# Tuning a nanobody against a sulfur relay protein

The target is a TusE/DsrC/DsvC family sulfur relay protein from a Deltaproteobacteria bacterium.

Target sequence: MPTVEYEGKSFNVDEDGFIDDFNNWNEDWMIYVKSTEGIEELTDEHKKVVEVLQAYYKKNGIAPMVRILSKVTGYKLKYIYELFPSGPGKGACKMAGLPKPTGCV

Starting nanobody, numbered sequentially along the chain: EVQLVESGGGLVQTGDSLRLSCAASGSTDSFLYEAWFRQAPGKQRELVARVYFGELKEYADFAKVRFTISRDTAKQTVYLQMSSLRPEDTAVYYCAVDRDDRDYWGQGTQVTVSS

Predicted structure:
Amino acid sequence: MPTVEYEGKSFNVDEDGFIDDFNNWNEDWMIYVKSTEGIEELTDEHKKVVEVLQAYYKKNGIAPMVRILSKVTGYKLKYIYELFPSGPGKGACKMAGLPKPTGCV
Amino acid sequence: EVQLVESGGGLVQTGDSLRLSCAASGSTDSFLYEAWFRQAPGKQRELVARVYFGELKEYADFAKVRFTISRDTAKQTVYLQMSSLRPEDTAVYYCAVDRDDRDYWGQGTQVTVSS
Repeated sequence: MPTVEYEGKSFNVDEDGFIDDFNNWNEDWMIYVKSTEGIEELTDEHKKVVEVLQAYYKKNGIAPMVRILSKVTGYKLKYIYELFPSGPGKGACKMAGLPKPTGCV
Repeated sequence: EVQLVESGGGLVQTGDSLRLSCAASGSTDSFLYEAWFRQAPGKQRELVARVYFGELKEYADFAKVRFTISRDTAKQTVYLQMSSLRPEDTAVYYCAVDRDDRDYWGQGTQVTVSS
């Protein structure tokens, strides 16, 4: 099982760098992903996107499609890319501790 | 198709509490959100509270402290618990849900708060 270590914290990840178990998610994981995305500061908008993703995942067991994420946050896809340079899947879902999205583009 | 029936409105006094209920019929498991809106005479309809995915709650500023939205999944019912009611809360309160990008609305229930 691959691991990632960042600032004294360790996380098990899959081959694409997603946390292996959502239940192991915490704020240290967010700080790690912030660093890999080159995000200077996590704003309320970043936290809102992460919160919506996690709430949807807890209910449905999968990540929401981009259309749903955009509708619930009120952020257009372009703005989500500004917040998360790797986009809603590799950026936002990863930071939220969701598994790598499948069937979602 | 979703049908919504609100209940629990009425005439109350300043400082009272009131619980509104919204019973949903038909297929209810996949709502994007359930919400309460209100409309006072001469004003536009405004959001009071919303819950997305049964998890993420959103409140208007005036409702953040005094009102609580909740669900009873077994009864397919959405509630709005209102406390410390004020005359400015007087309005028709509407239940709304989103399913498959369609908004469904109840007929509304009147809440009147006297001094």

All structures and binding outcomes here are computational predictions, and none has been measured.

## The hydrophobic residues of CDR1 and CDR2

Round 1 changes the nanobody with p.Leu32Ile in CDR1 and p.Tyr52Thr and p.Phe53Tyr in CDR2. Computed binding drops sharply. All three original residues touch target Val72, with Leu32 also meeting target Lys71 and Phe53 spanning target Val52, Ala55, Tyr56 and Lys59. The variant has no reliably predicted position on the target, so the damage cannot be traced to one mutation.

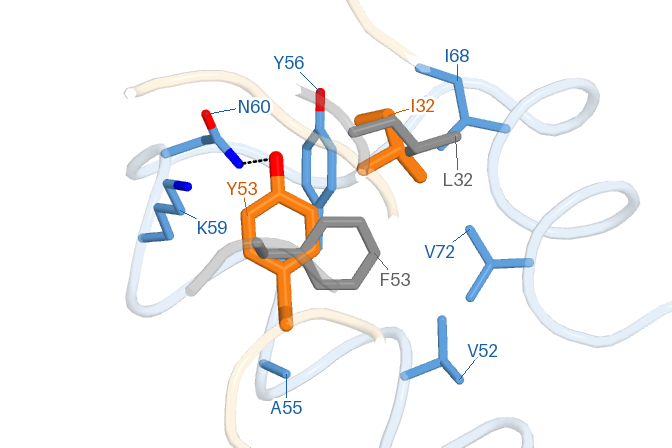
The mutations p.Phe53Tyr and p.Leu32Ile near target Tyr56, Ile68 and Val72, with old side chains in gray, new ones in orange and target residues in blue. Here and below, any dashes link polar atoms that lie close in one sampled model; the description keeps to bonds found in a majority of the models.

Round 2 tries p.Leu32Pro, p.Leu56Asp and p.Asp101Trp, and comes out far behind the starting design in the prediction. Binder Leu56 normally rests on target Glu51 and Val52, where an aspartate might be repelled. In CDR3, tryptophan cannot make Asp101's salt bridges to target Arg67 and Lys71, while proline may distort CDR1. The modelled complex is too uncertain to test these ideas.

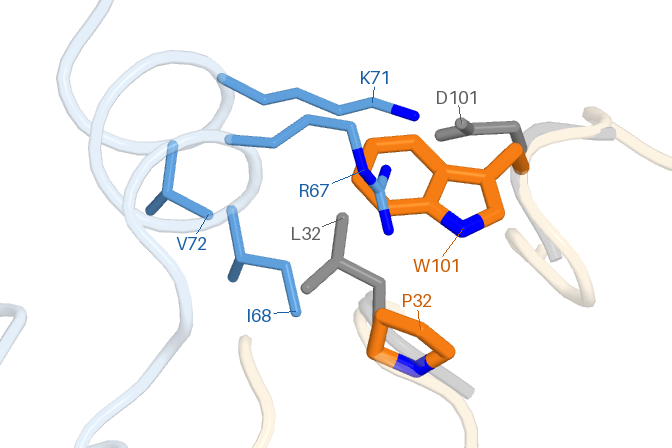
The mutations p.Asp101Trp and p.Leu32Pro, overlaid on the earlier pose beside target Arg67, Lys71 and Val72.

Round 3 makes p.Phe53Trp alone, which is predicted to destabilize the complex severely. No dependable binding arrangement emerges. Tryptophan is still aromatic, so perhaps its extra bulk is hard to accommodate among the starting design's side chains.

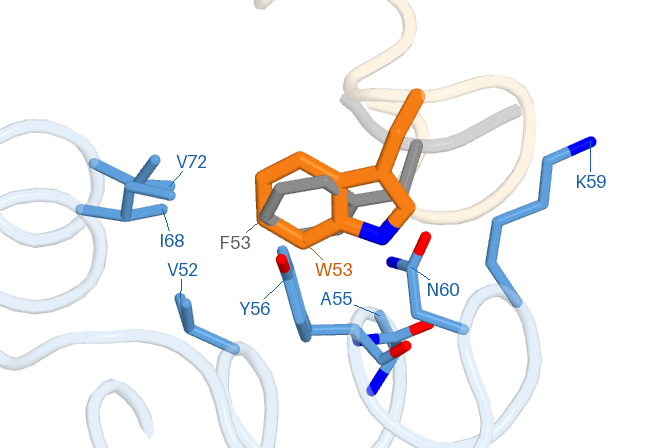
The p.Phe53Trp site with target Val52, Ala55, Tyr56 and Lys59.

Round 4 combines p.Leu32Phe, p.Leu56Tyr and p.Asp98Glu. Computed binding goes up, making this the best design so far. Binder Phe32 keeps target Lys71 and Val72 and adds Ile68, while binder Tyr56 keeps target Glu51 and Val52 and reaches Val72. In CDR3, Glu98 preserves the salt bridge to target Lys71, although Asp101 loses its link to target Arg67. The rings plausibly cover the hydrophobic surface better than leucines, but the gain belongs to the three mutations together.

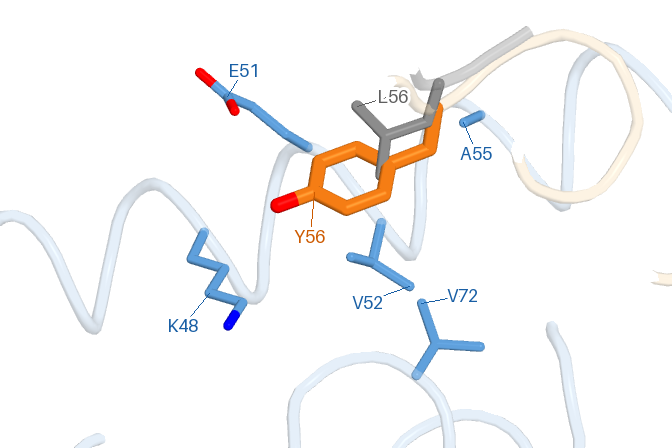
The p.Leu56Tyr site with target Glu51, Val52 and Val72.

## Binder positions 30 and 55 and their neighbours

Round 5 introduces p.Ser30Asp in CDR1, and computed binding is essentially unchanged. The serine only grazes target Lys59, and the aspartate finds no lasting partner despite its complementary charge. Ser30 stays.

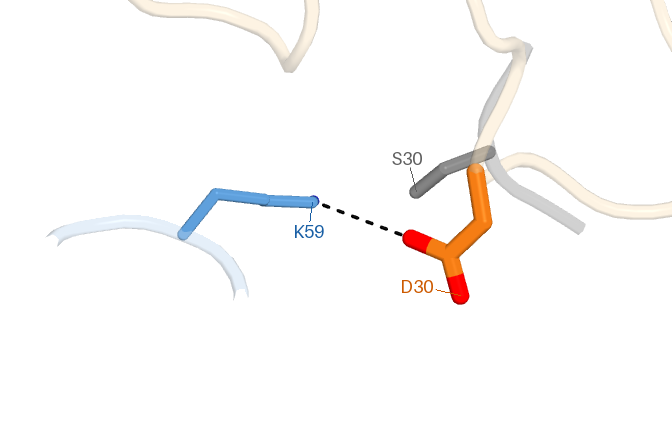
The p.Ser30Asp site with target Lys59.

Round 6 brings p.Ser30Arg, p.Phe32Val and p.Tyr52Ser. The variant falls far behind in the prediction and cannot be placed with confidence. It removes two rings that lie against target Val72 and adds a positive charge near target Lys59, and any of these could contribute.

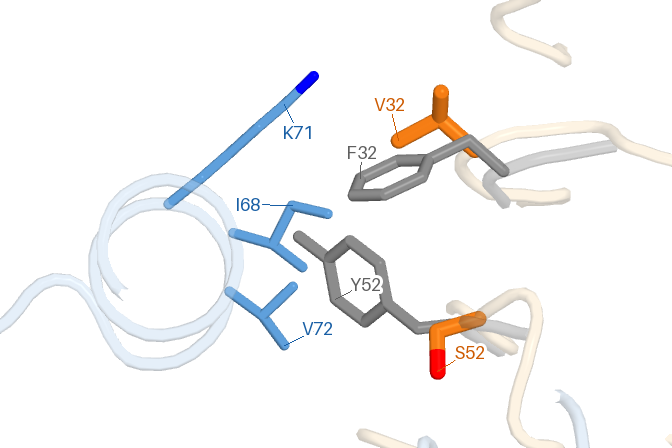
The mutations p.Phe32Val and p.Tyr52Ser, overlaid on the earlier pose beside target Ile68, Lys71 and Val72.

With p.Ser30Ala, p.Glu55Met and p.Glu98Gly in round 7, computed binding goes down steeply. Glycine gives up Glu98's salt bridge to target Lys71 and may loosen CDR3. Whether methionine could take over Glu55's contact with target Ala55 is unclear, since the complex has no well-defined geometry.

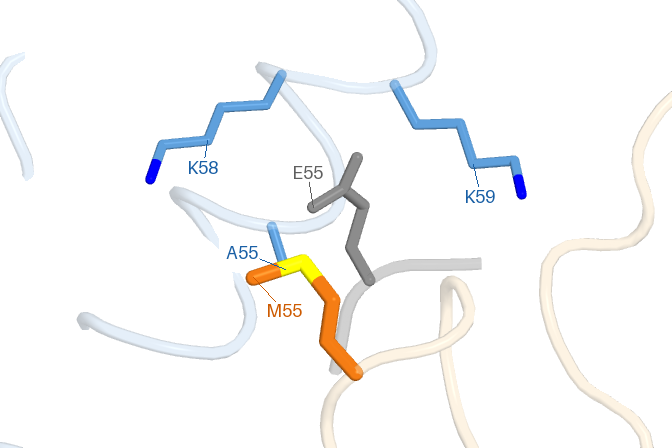
The p.Glu55Met site with target Ala55, Lys58 and Lys59.

Round 8 tests p.Glu55Ile in CDR2 by itself. It is predicted to stabilize the complex and joins the best design so far. Where glutamate meets only target Ala55, isoleucine also lies against Lys58 and Lys59. Removing an acid near lysines may seem odd, but lysine's charge sits at the end of a long hydrocarbon stem, which probably suits a nonpolar neighbour here.

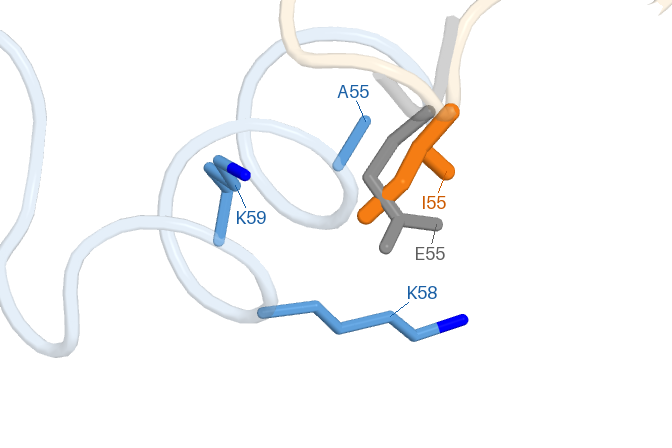
The p.Glu55Ile site with target Ala55, Lys58 and Lys59.

Round 9 applies p.Ser30Ala, p.Phe53Tyr and p.Tyr56Met, and computed binding plunges. The binder loses the ring that spans target Glu51, Val52 and Val72, and gains a hydroxyl at position 53 that may be costly to bury. Tyr53 also appears in round 1, but both times it comes with other mutations and without a trustworthy structure.

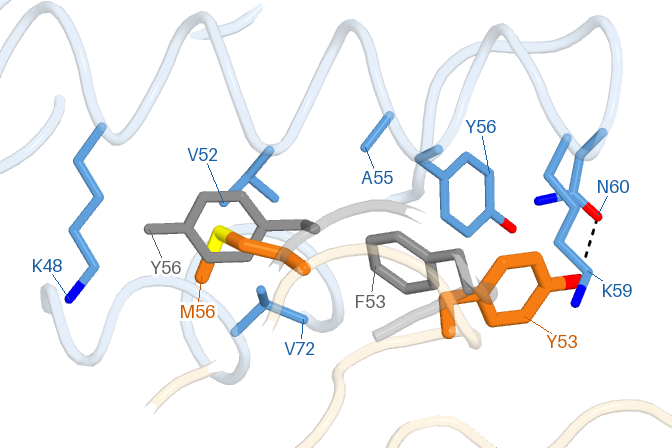
The mutations p.Phe53Tyr and p.Tyr56Met near target Val52, Tyr56, Lys59 and Val72.

Round 10 makes p.Ser30Thr, p.Ile55Val and p.Tyr56Gln, a set predicted to destabilize the complex greatly. The new contacts are unresolved. Valine may fall short of the target lysines that Ile55 reaches, and polar glutamine seems a poor substitute for a ring against target Val52 and Val72.

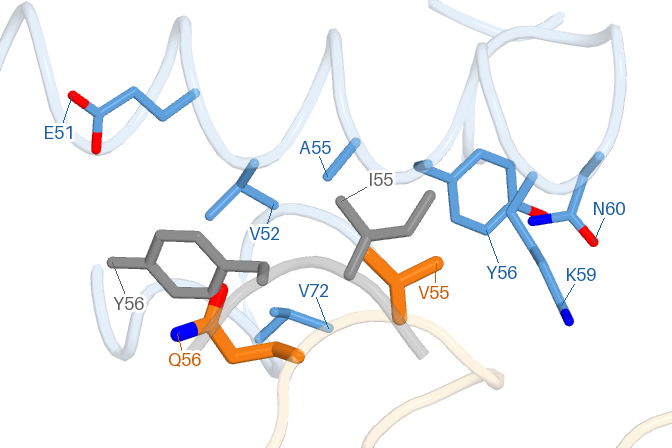
The mutations p.Tyr56Gln and p.Ile55Val near target Glu51, Val52, Ala55 and Lys59.

## Binder position 53 and the CDR3 loop

Round 11 returns to p.Phe53Trp, now with the mutations of rounds 4 and 8 in place. It comes out about level in the prediction and is not kept. Tryptophan retains phenylalanine's contacts with target Ala55, Tyr56, Lys59 and Val72, and recovers Val52, which Phe53 no longer touches in this design. The same mutation is very costly in round 3, so its effect depends on the rest of the binder.

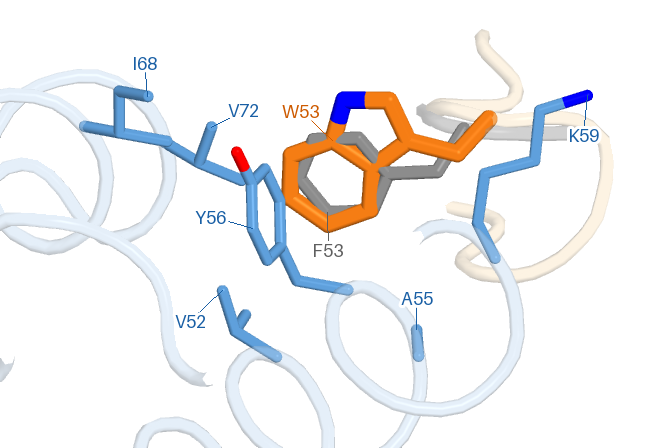
The p.Phe53Trp site with target Val52, Tyr56, Lys59 and Val72.

Round 12 combines p.Ser30Asp, p.Phe53Trp and p.Arg99Leu. This variant comes out ahead in the prediction and becomes the best design so far. Binder Asp30 now rests against target Lys59 and forms a salt bridge with it, and Trp53 again adds target Val52. Position 99 in CDR3 makes no persistent contact as either arginine or leucine.

Neither Asp30 nor Trp53 helps when tried singly. They may cooperate, or removing Arg99 may help indirectly near a lysine-rich surface, but these possibilities are not separated.

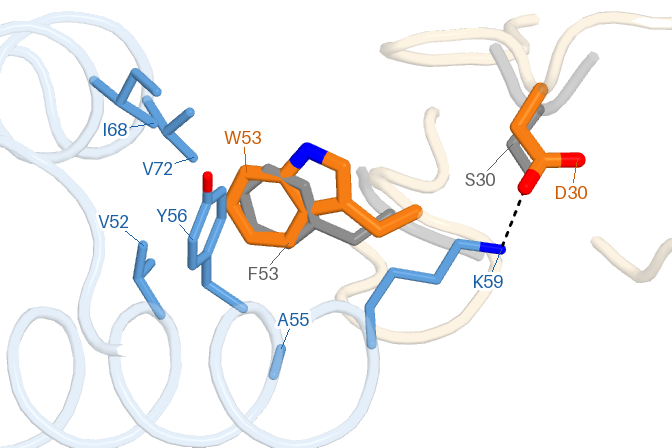
The mutations p.Phe53Trp and p.Ser30Asp near target Val52, Tyr56 and Lys59.

Round 13 restores three starting residues through p.Phe32Leu, p.Trp53Phe and p.Tyr56Leu. Computed binding goes down. Neither leucine reaches target Val72, and binder Asp30 lets go of target Lys59. There are gains: binder Phe53 touches target Ile68, binder Asp29 makes a backbone hydrogen bond to Lys59, and binder Asp101 regains target Arg67. Apparently they do not make up for the losses.

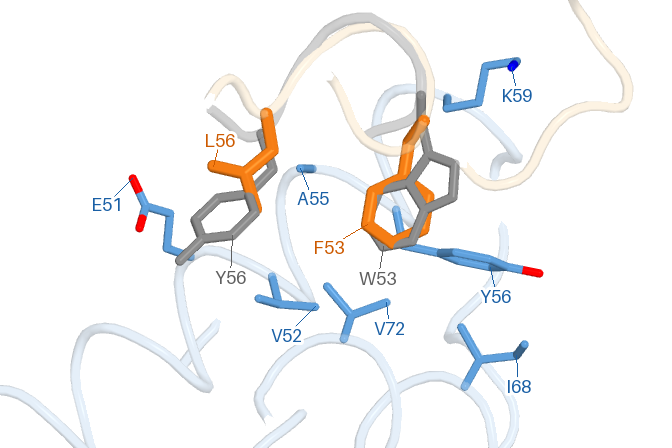
The mutations p.Trp53Phe and p.Tyr56Leu near target Glu51, Val52, Tyr56 and Val72.

Round 14 changes only CDR3, with p.Asp101Leu, and is predicted to destabilize the complex. The aspartate forms a salt bridge with target Lys71, whereas leucine finds nothing steady to touch. This charge pair seems to matter even though binder Glu98 engages the same lysine.

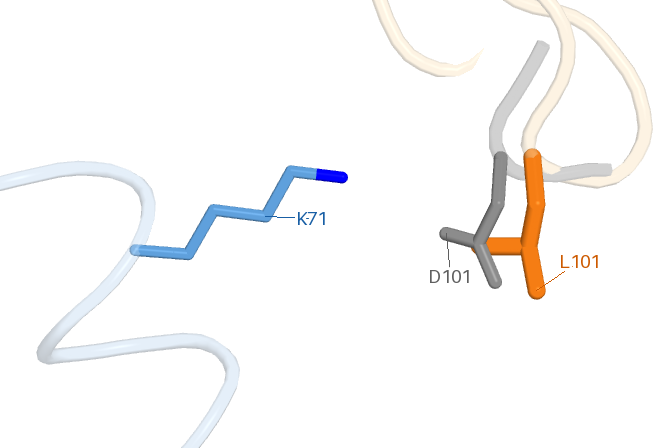
The p.Asp101Leu site with target Lys71.

In round 15, p.Trp53Val alone sends computed binding far down. The nanobody no longer settles into a credible position. A short, branched valine probably cannot cover the stretch of target Val52, Ala55, Tyr56, Lys59 and Val72 that tryptophan spans.

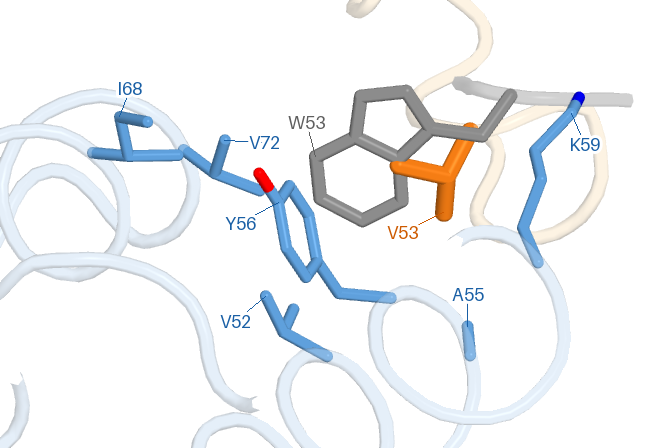
The p.Trp53Val site with target Val52, Ala55, Tyr56 and Val72.

## Around target Lys59 and Val72

Round 16 tries p.Asp30Glu, p.Tyr52Trp and p.Tyr56Leu, and lands far behind the best design so far in the prediction. Binder Glu30 keeps the salt bridge to target Lys59 but no longer nestles against it. Binder Trp52, like the tyrosine before it, touches only target Val72, and Leu56 holds target Val52 while losing Glu51 and Val72. Binder Phe32 and Ile55 also slip off target Ile68 and Lys58, respectively, suggesting that the disturbance spreads beyond the mutated sites.

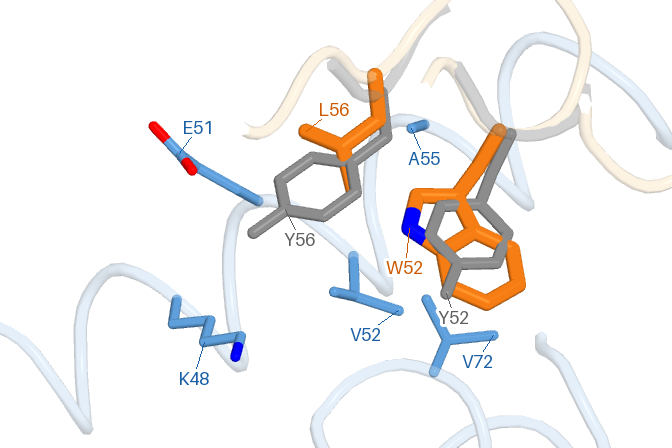
The mutations p.Tyr56Leu and p.Tyr52Trp near target Glu51, Val52 and Val72.

Round 17 introduces p.Asp30Met, p.Tyr52Gln and p.Tyr56Phe. Computed binding falls heavily. The binder gives up the charge facing target Lys59, a ring on target Val72 and the hydroxyl at position 56. With no convincing model of the complex, the value of that hydroxyl remains open.

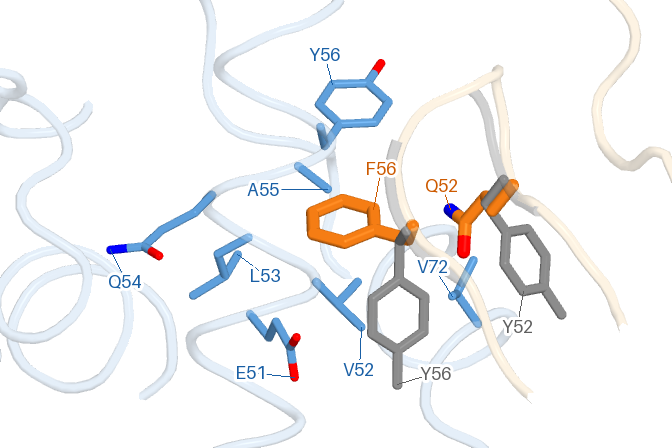
The mutations p.Tyr56Phe and p.Tyr52Gln, overlaid on the earlier pose beside target Glu51, Val52 and Val72.

Round 18 groups p.Asp30Ser, p.Phe32Tyr and p.Ile55Phe, which are predicted to destabilize the complex strongly. Serine cannot form the salt bridge to target Lys59, Tyr32 may bring a hydroxyl against nonpolar target Ile68 and Val72, and Phe55 may crowd the target helix. These are chemical guesses, as the variant's placement is uncertain.

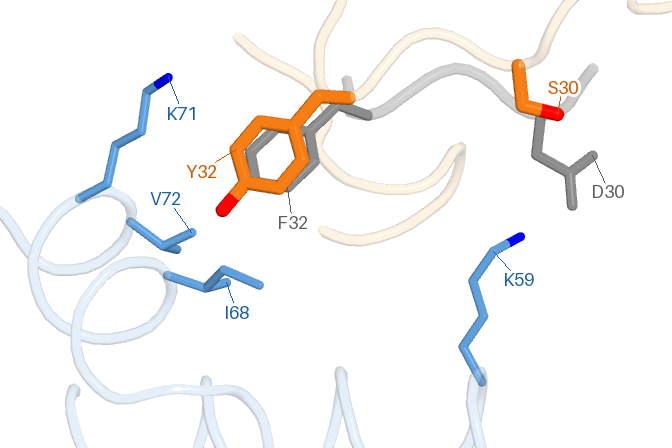
The mutations p.Phe32Tyr and p.Asp30Ser near target Lys59, Ile68, Lys71 and Val72.

Round 19 makes p.Phe32Leu, p.Trp53Phe and p.Glu98Asp, and comes out behind in the prediction. Binder Leu32 touches only target Lys71, binder Tyr56 loses target Val72, and Asp30 separates from target Lys59. Asp98 keeps its bridge to Lys71 and Phe53 adds target Ile68, while binder Glu58 and Asp101 gain salt bridges to target Lys48 and Arg67, respectively. As in round 13, new polar contacts do not appear to repay what is lost around Val72 and Lys59.

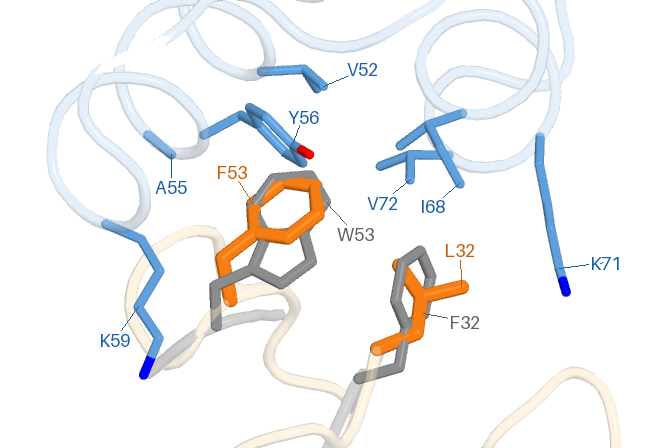
The mutations p.Trp53Phe and p.Phe32Leu near target Lys59, Ile68, Lys71 and Val72.

## The whole interface

The best design overall is the one from round 12, with computed binding far above the start and a confidently predicted interface. It carries p.Ser30Asp, p.Leu32Phe, p.Phe53Trp, p.Glu55Ile, p.Leu56Tyr, p.Asp98Glu and p.Arg99Leu.

Final nanobody: EVQLVESGGGLVQTGDSLRLSCAASGSTDDFFYEAWFRQAPGKQRELVARVYWGIYKEYADFAKVRFTISRDTAKQTVYLQMSSLRPEDTAVYYCAVELDDRDYWGQGTQVTVSS

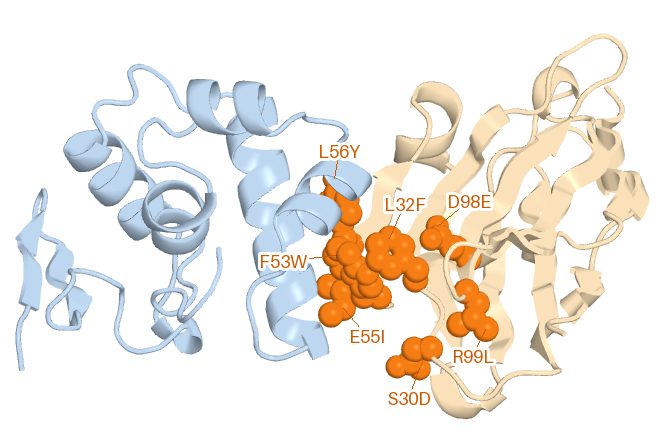
The final complex, with the target in pale blue, the binder in pale orange and side chains that differ from the start as orange spheres.

The predictions favor a cluster of aromatic side chains over the target's helical patch of Val52, Ala55, Tyr56, Ile68 and Val72. Binder Phe32, Tyr52, Trp53 and Tyr56 all converge on target Val72. Position 53 appears to need a ring, with tryptophan tolerated only in suitable surroundings, and position 55 does better with isoleucine than glutamate beside target Lys58 and Lys59.

Around that cluster, they favor acids facing the target's lysines: binder Asp30 for Lys59, and binder Glu98 and Asp101 for Lys71. They argue against shrinking position 53 to valine or replacing the acid at 101 with leucine. Every variant that replaces binder Phe32, Tyr52 or Tyr56 also loses computed binding, though always alongside other mutations, so those rings are best kept together.